Antibody Fv design against a Lachnospiraceae acylphosphatase

Target acylphosphatase: MTIRRYYKVYGEVQAVGFRHFSKVVADEYHLTGYVRNEYDGSVTIEVQGEEDIVRNFLEEVEKVSYHIEISRFSWENLAICSQETSFSIL

Starting Fv, heavy and light variable domains: VH: EVQLVESGPSLVKPSQTLSLTCSVTGDSITRDVGNWIRKFPGNKLEFMGYIDNSGRTLYKPSLKSRISITRDTSKNQYFLQLNSVTAEDTATYYCARADPSNIDLLNVPAYWGQGTSVTVSS VL: DIQMTQTTSSLSASLGDGITISCRASQDILIFLNWYQQKPDGTVKLLIYYASKLESGVPSRFSGSGSGTDYSLTISNLEQEDIATYFCQQFYNKIQTFGGGTKLEIK

A model of the two together, with the target as the first chain:
Amino acid sequence: MTIRRYYKVYGEVQAVGFRHFSKVVADEYHLTGYVRNEYDGSVTIEVQGEEDIVRNFLEEVEKVSYHIEISRFSWENLAICSQETSFSIL
Amino acid sequence: EVQLVESGPSLVKPSQTLSLTCSVTGDSITRDVGNWIRKFPGNKLEFMGYIDNSGRTLYKPSLKSRISITRDTSKNQYFLQLNSVTAEDTATYYCARADPSNIDLLNVPAYWGQGTSVTVSS
Amino acid sequence: DIQMTQTTSSLSASLGDGITISCRASQDILIFLNWYQQKPDGTVKLLIYYASKLESGVPSRFSGSGSGTDYSLTISNLEQEDIATYFCQQFYNKIQTFGGGTKLEIK
């Protein structure tokens, strides 16, 4: 089952490769969406694909990221975007 | 050209502490991740631990009780301390650099020193 | 610990041949795999990172492939300078582990 999920991620998450590792993980699992740094130091992710993978996405990215430290995050399920074909770093 | 050179004693007695230095030239270590890796007789490689660009360390769990990795950015050096050594710690010790500023090589120990051979023997 | 297995401990081949060295992980490592060359003098050089990306300055006769648990290093048109031991290494979880190495000799 395909779902789309919004994540907002706080902590030591910018300038530590988080967007790079998000892209690598997303591409390997054939997920679509984007990752973006925000001016407040947080990171926004929208990720779409197989439900179990999307639900575990942050955990997978954190596993491969040496230098990040997620202090907290929030999430929300969104409507899917059927025209999306890639995962982009914004 | 960035070079890493390991130095320290070639012979250490059992129960003593092994102390090694990795001297880096050609670039500052301030932004780097410094890794220590050793090669046993029989050519087995073992990751020992790292110290990252913020000074945080991660150690292989089996070594955690007796290992310490530090750095001195003013001297451009990394240090390894391994306490309570036994003959099983006989190995060639390498330092290796992961440069976080190169996104393609992030978390990759890409540049290695020449290695220094250490024997633990009575 | 993620175990990395190189079942072939040594290979012998002729100049100009192609060879493939295999590496298997005990679990999925999502292409977080590197290949290193250790020359007889002990120097270590990164060849391939992220399973298939060629490091700067490494000849194009070296290539890497694989995903999940199964990975390969291929060397085409073998040259004398390729005499070395080749190690795979995973960096999927922060505790890196290495394969046992494959020693290449050229006849």

The site comprised two helical stretches of the target, H20 to Y29 and E60 to V64, and loop residues including V16, G17 and S65 to H67. At the start, the light chain lay mostly against the helices, heavy CDR-H3 reached target H20 and F21, and both chains met target Y66. Numbering runs sequentially along each chain. All structures and binding effects here were predicted by a model, and experiments might show otherwise.

Each mutant was built on the incumbent, the best design up to that point, and compared with it.

Heavy N107S was predicted to be very harmful. In CDR-H3, the asparagine had packed against target F21 and Y66 and hydrogen-bonded to the V64 backbone. The shorter serine may have been unable to keep these contacts, but the mutant could not be placed reliably enough to tell. The starting design remained the incumbent.

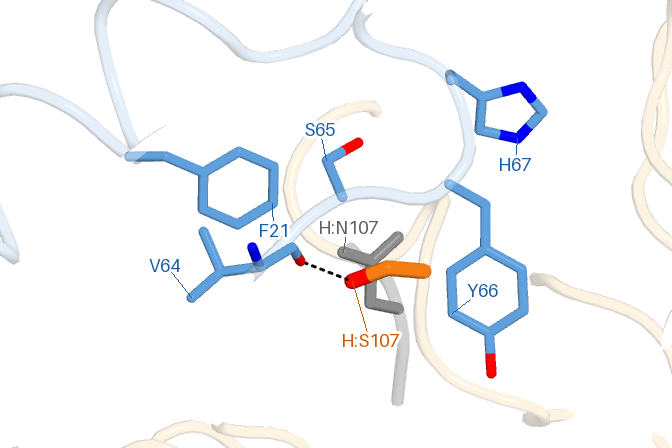
Heavy N107S near target F21, V64 and Y66, with the old side chain in gray, the new one in orange and target residues in blue. The close-ups each come from a single predicted structure, whose polar contacts are dashed; the text counts only contacts that most of the models share.

Heavy Y50L/N107S with light Y92R was predicted to improve binding and became the incumbent. Light Y92, in CDR-L3, had hydrogen-bonded to target E60 and rested on K63 and V64. Arginine formed a salt bridge with E60, bonded to its backbone and still leaned on K63, despite their like charges. Heavy L50, in CDR-H2, kept the tyrosine's packing on target Y66, while heavy S107 only grazed F21, S65 and Y66. Elsewhere, heavy D104 gained a hydrogen bond to target H20, and light I31 and F32 picked up V24 and V25, respectively. No single mutation could be credited, but the serine that had been so costly alone was tolerated in this company.

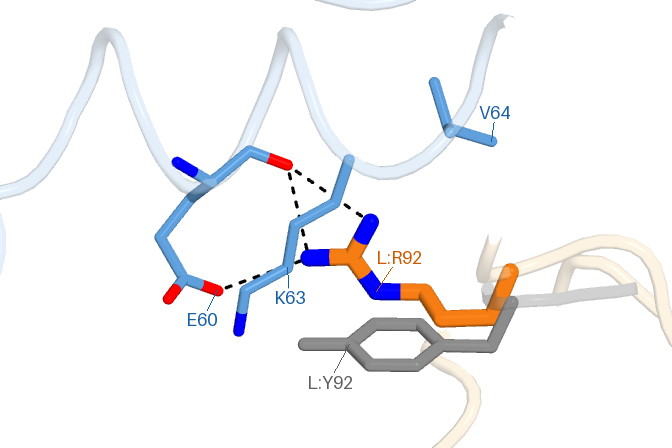
Light Y92R beside target E60, K63 and V64.

Heavy I103P with light R92K scored far below the incumbent. Heavy I103, in CDR-H3, had lain against target H20, and proline could have shortened that reach and constrained the loop. Lysine kept the charge at light 92 but offered fewer hydrogen-bond donors than arginine. With no trustworthy model of the complex, neither explanation could be checked.

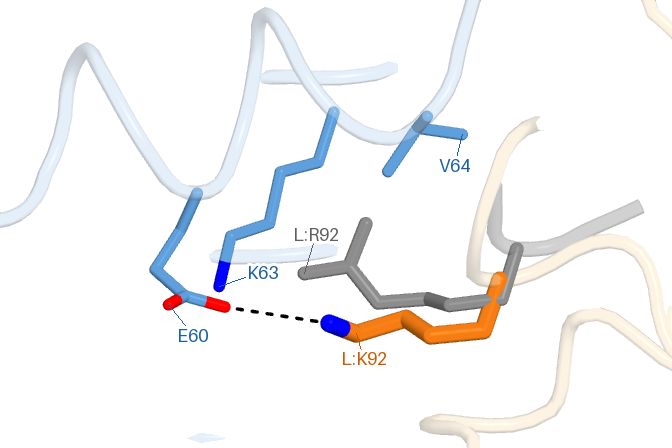
Light R92K with target E60, K63 and V64.

Light F32Y was predicted to impair binding severely. This CDR-L1 phenylalanine had sat on target V24, V25 and V64, a nonpolar patch spanning both helices. Tyrosine adds only a hydroxyl, which the valines may have left with neither room nor a bonding partner. That remained an inference, since the mutant's placement was uncertain.

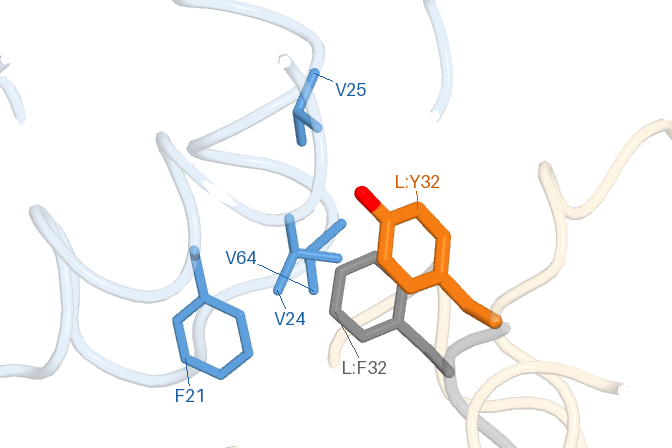
Light F32Y with target F21, V24, V25 and V64.

Heavy L58V was predicted to be helpful and was carried forward. The CDR-H2 leucine had packed on target Y66, whereas valine hardly reached it. Meanwhile, heavy S107 settled against Y66 and the backbone of heavy L106 gained a hydrogen bond to target H67. Trimming this side chain perhaps let the target loop sit better against CDR-H3.

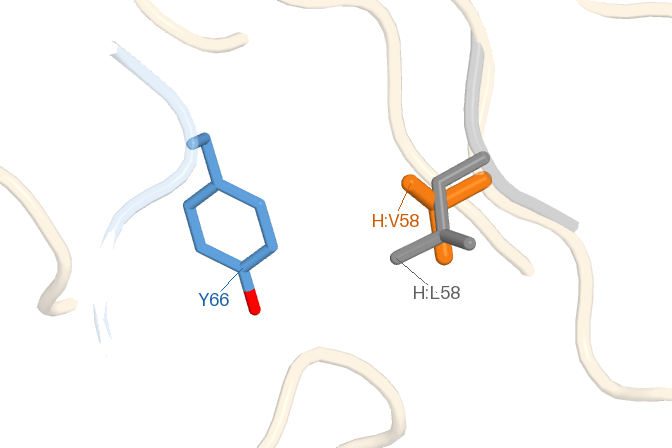
Heavy L58V beside target Y66, with the old binder superimposed on the new pose.

Heavy D104P with light R92Y scored below the incumbent. In CDR-H3, proline packed on target H20, which the aspartate by then only brushed. The restored light Y92 hydrogen-bonded to target E60 and lay on K63 and V64, but the salt bridge was gone. Light F32 gained contact with target F21, while heavy V33 lost H67, heavy I103 lost G17, and heavy S107 lost the bond it had by then formed to the V64 backbone. Either mutation could have been responsible.

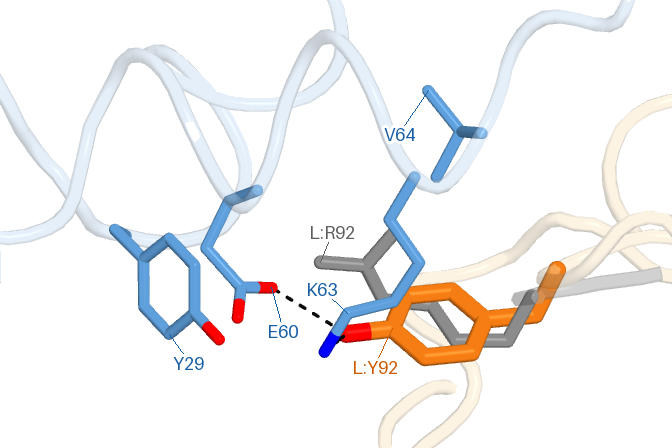
Light R92Y among target Y29, E60, K63 and V64.

The mutant with heavy L50V/D52N was predicted to improve binding and took over as incumbent. Both positions lay in CDR-H2, facing target Y66. Valine preserved the leucine's packing, and N52 packed on Y66 and hydrogen-bonded to its backbone, where aspartate had scarcely made contact. Unlike a carboxylate, an amide can donate a hydrogen bond and carries no charge to bury, which may have suited this spot, although the two mutations were not separated. Heavy R56 also gained packing on target E69 and light K94 on K63, while heavy L106 gave up its bond to H67.

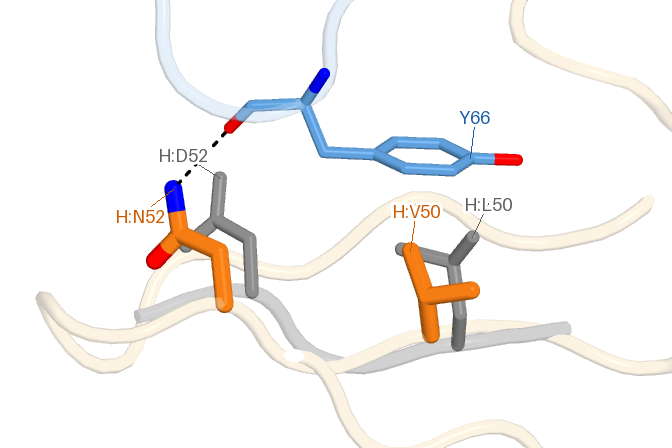
Heavy L50V/D52N next to target Y66.

Light F32R was predicted to be very harmful. Arginine formed a salt bridge with target E28 but abandoned the packing on V24, V25 and V64. Its neighbors, light L30 and I31, lost their contacts with target E28 and V24, respectively, and heavy S107 shifted its bonding from V64 to S65 and Y66. Together with the tyrosine result, this suggested that the valine patch needed a wholly nonpolar partner.

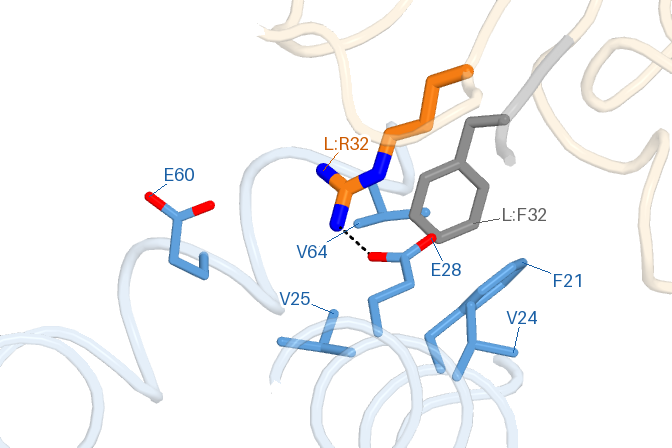
Light F32R with target V24, V25, E28 and V64.

Light K94N was predicted to impair binding. In CDR-L3, asparagine retained the backbone hydrogen bonds to target K63 and Y66 and the packing on Y66, but no longer lay against K63. Light R92 also lost its packing on K63, light F91 came off V64, and heavy S107 switched from the V64 backbone to that of Y66. The lysine's long carbon chain probably helped hold this loop against the helix.

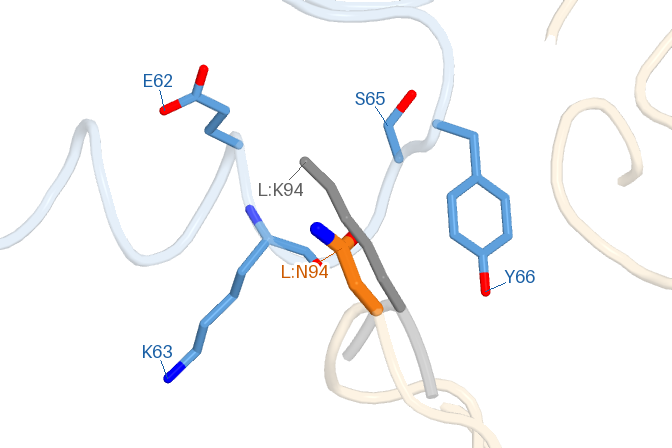
Light K94N near target K63, S65 and Y66.

Heavy V50Y, a return to the starting residue, scored below the incumbent. Tyrosine packed on target Y66 as valine had, but heavy V58 and light K94 both lost their hold on Y66, including the backbone hydrogen bond from K94. Heavy S107 gained a bond to the Y66 backbone. The large ring seemed to crowd a site shared by several side chains.

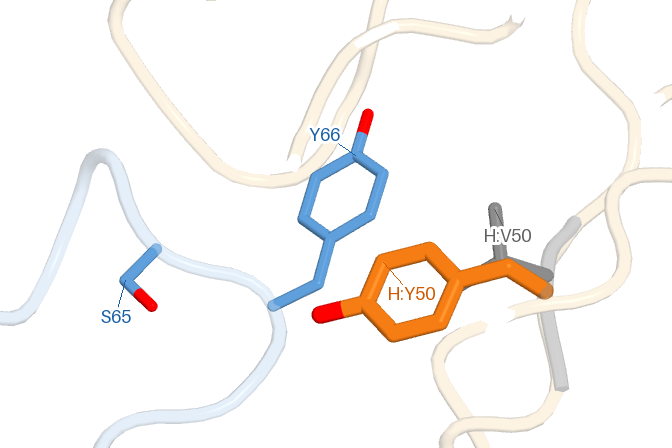
Heavy V50Y beside target S65 and Y66.

For light R92D, the predicted harm to binding was large. Aspartate made a salt bridge with target K63, but placed a negative charge near E60, where arginine had both paired with the side chain and bonded to the backbone. Light I31 lost target V24, light F91 lost V64, and heavy S107 moved its bond from V64 to Y66. Of the two opposite charges on this helix, E60 appeared to be the one to complement.

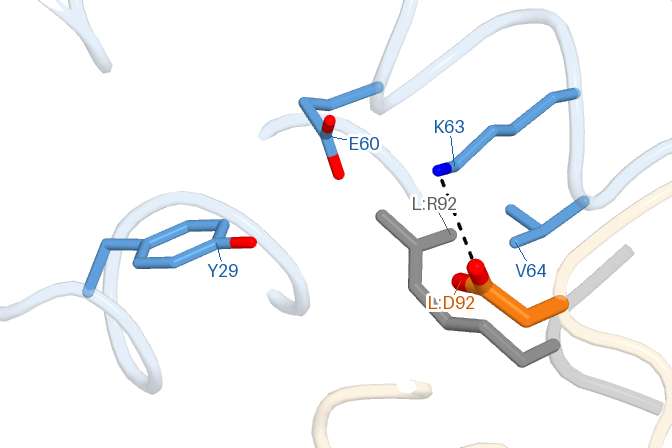
Light R92D with target E60, K63 and V64.

Heavy S107T was predicted to be harmless, scoring about level with the incumbent, which stayed in place. Threonine lacked the serine's hydrogen bond to the target V64 backbone but packed on F21 as well as Y66. The extra methyl group may have made up for the lost bond.

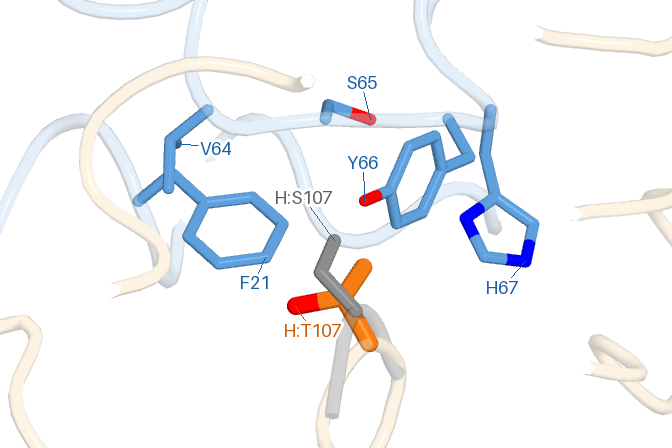
Heavy S107T among target F21, V64, S65 and Y66.

Heavy V33H/N53S with light R92K scored far below the incumbent. In CDR-H1, histidine kept the valine's packing on target Y66 and H67 and added a hydrogen bond to H67, but serine in CDR-H2 largely gave up the asparagine's contact with H67. Light K92 retained the salt bridge to target E60 without the backbone bond or the packing on K63. Heavy S107 gained a bond to target S65, yet it and heavy V58 both lost packing on Y66, and light F91 lost V64. Lysine at light 92 had now appeared in two poor mutants, though never alone, so its share was unclear.

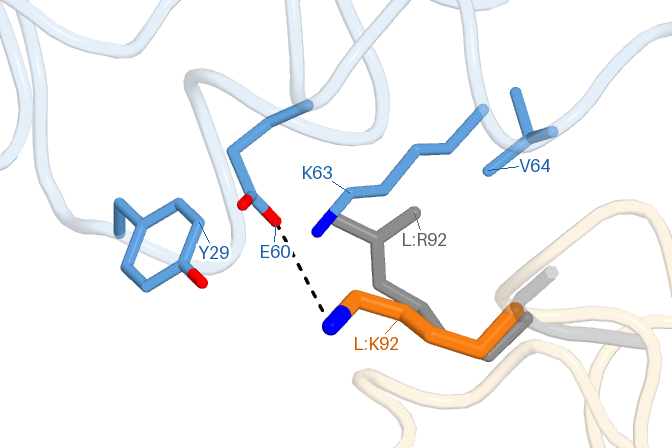
Light R92K near target Y29, E60, K63 and V64.

Light L30V made essentially no difference to predicted binding and was not kept. The smaller CDR-L1 side chain rested on target E28 and Y29 just as leucine had, and light D28 gained a hydrogen bond to target Y29. Either branched nonpolar residue apparently sufficed here.

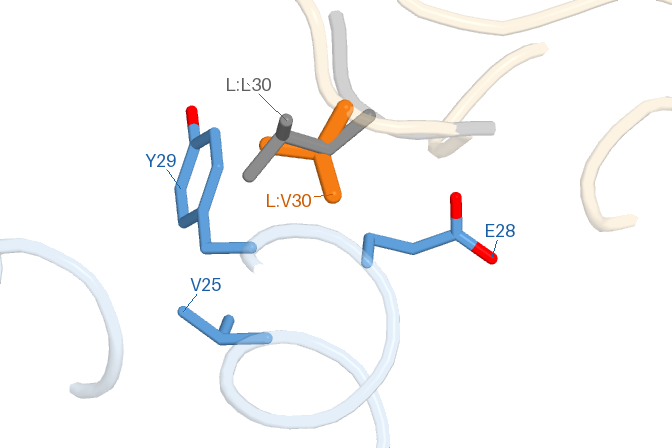
Light L30V beside target V25, E28 and Y29.

Heavy V33M/N52Y/L106Y was predicted to impair binding greatly. All three side chains grew. Heavy M33 still packed on target Y66 and H67, heavy Y52 kept the contacts with Y66 and added H67, and heavy Y106 lay on V16 and G17, which leucine had only skimmed. Heavy S107 bonded to target S65 but lost its packing on Y66, while light F91 lost V64 and light K94 lost packing on K63. The combined bulk may have unseated the neighboring contacts, though no one mutation could be blamed.

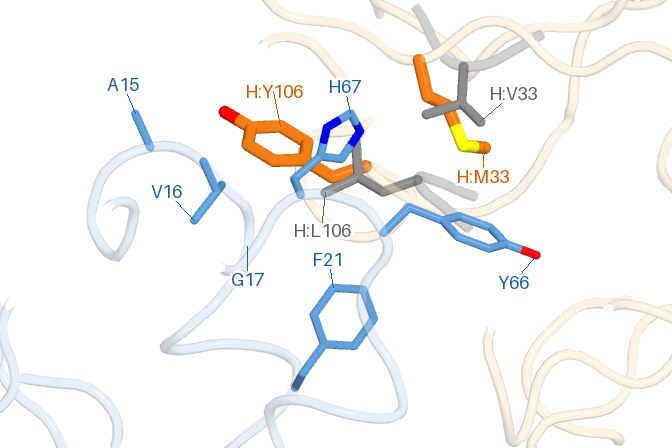
Heavy V33M/L106Y with target V16, G17, F21, Y66 and H67.

The best design carried heavy Y50V/D52N/L58V/N107S and light Y92R. It scored far above the starting design, and its interface was predicted with confidence.

Final Fv: VH: EVQLVESGPSLVKPSQTLSLTCSVTGDSITRDVGNWIRKFPGNKLEFMGVINNSGRTVYKPSLKSRISITRDTSKNQYFLQLNSVTAEDTATYYCARADPSNIDLLSVPAYWGQGTSVTVSS VL: DIQMTQTTSSLSASLGDGITISCRASQDILIFLNWYQQKPDGTVKLLIYYASKLESGVPSRFSGSGSGTDYSLTISNLEQEDIATYFCQQFRNKIQTFGGGTKLEIK

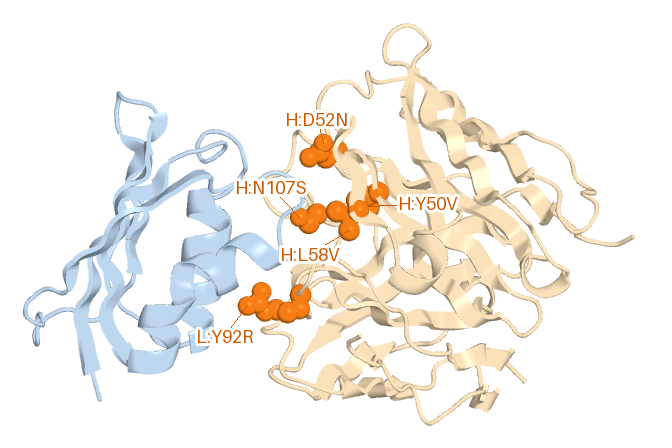
The whole final complex, with the target in pale blue, the binder in pale orange and side chains that differ from the start as orange spheres.

On the target's helices, the predictions favored phenylalanine at light 32 over V24, V25 and V64, arginine at light 92 against E60, and the long lysine at light 94 along K63. Around target Y66, they favored compact valines at heavy 50 and 58, accompanied by an asparagine at heavy 52 that bonded to the backbone. Heavy I103, heavy D104 and light Y50 held target H20 in the final model. Light 30 accepted leucine or valine, and heavy 107 accepted serine or threonine in the improved background, although serine alone had been harmful at the start. The predictions argued against polar or charged groups on the valine patch, a negative charge near target E60, and extra bulk around target Y66 and H67. New salt bridges and hydrogen bonds were no guarantee of improvement when they came at the expense of existing packing.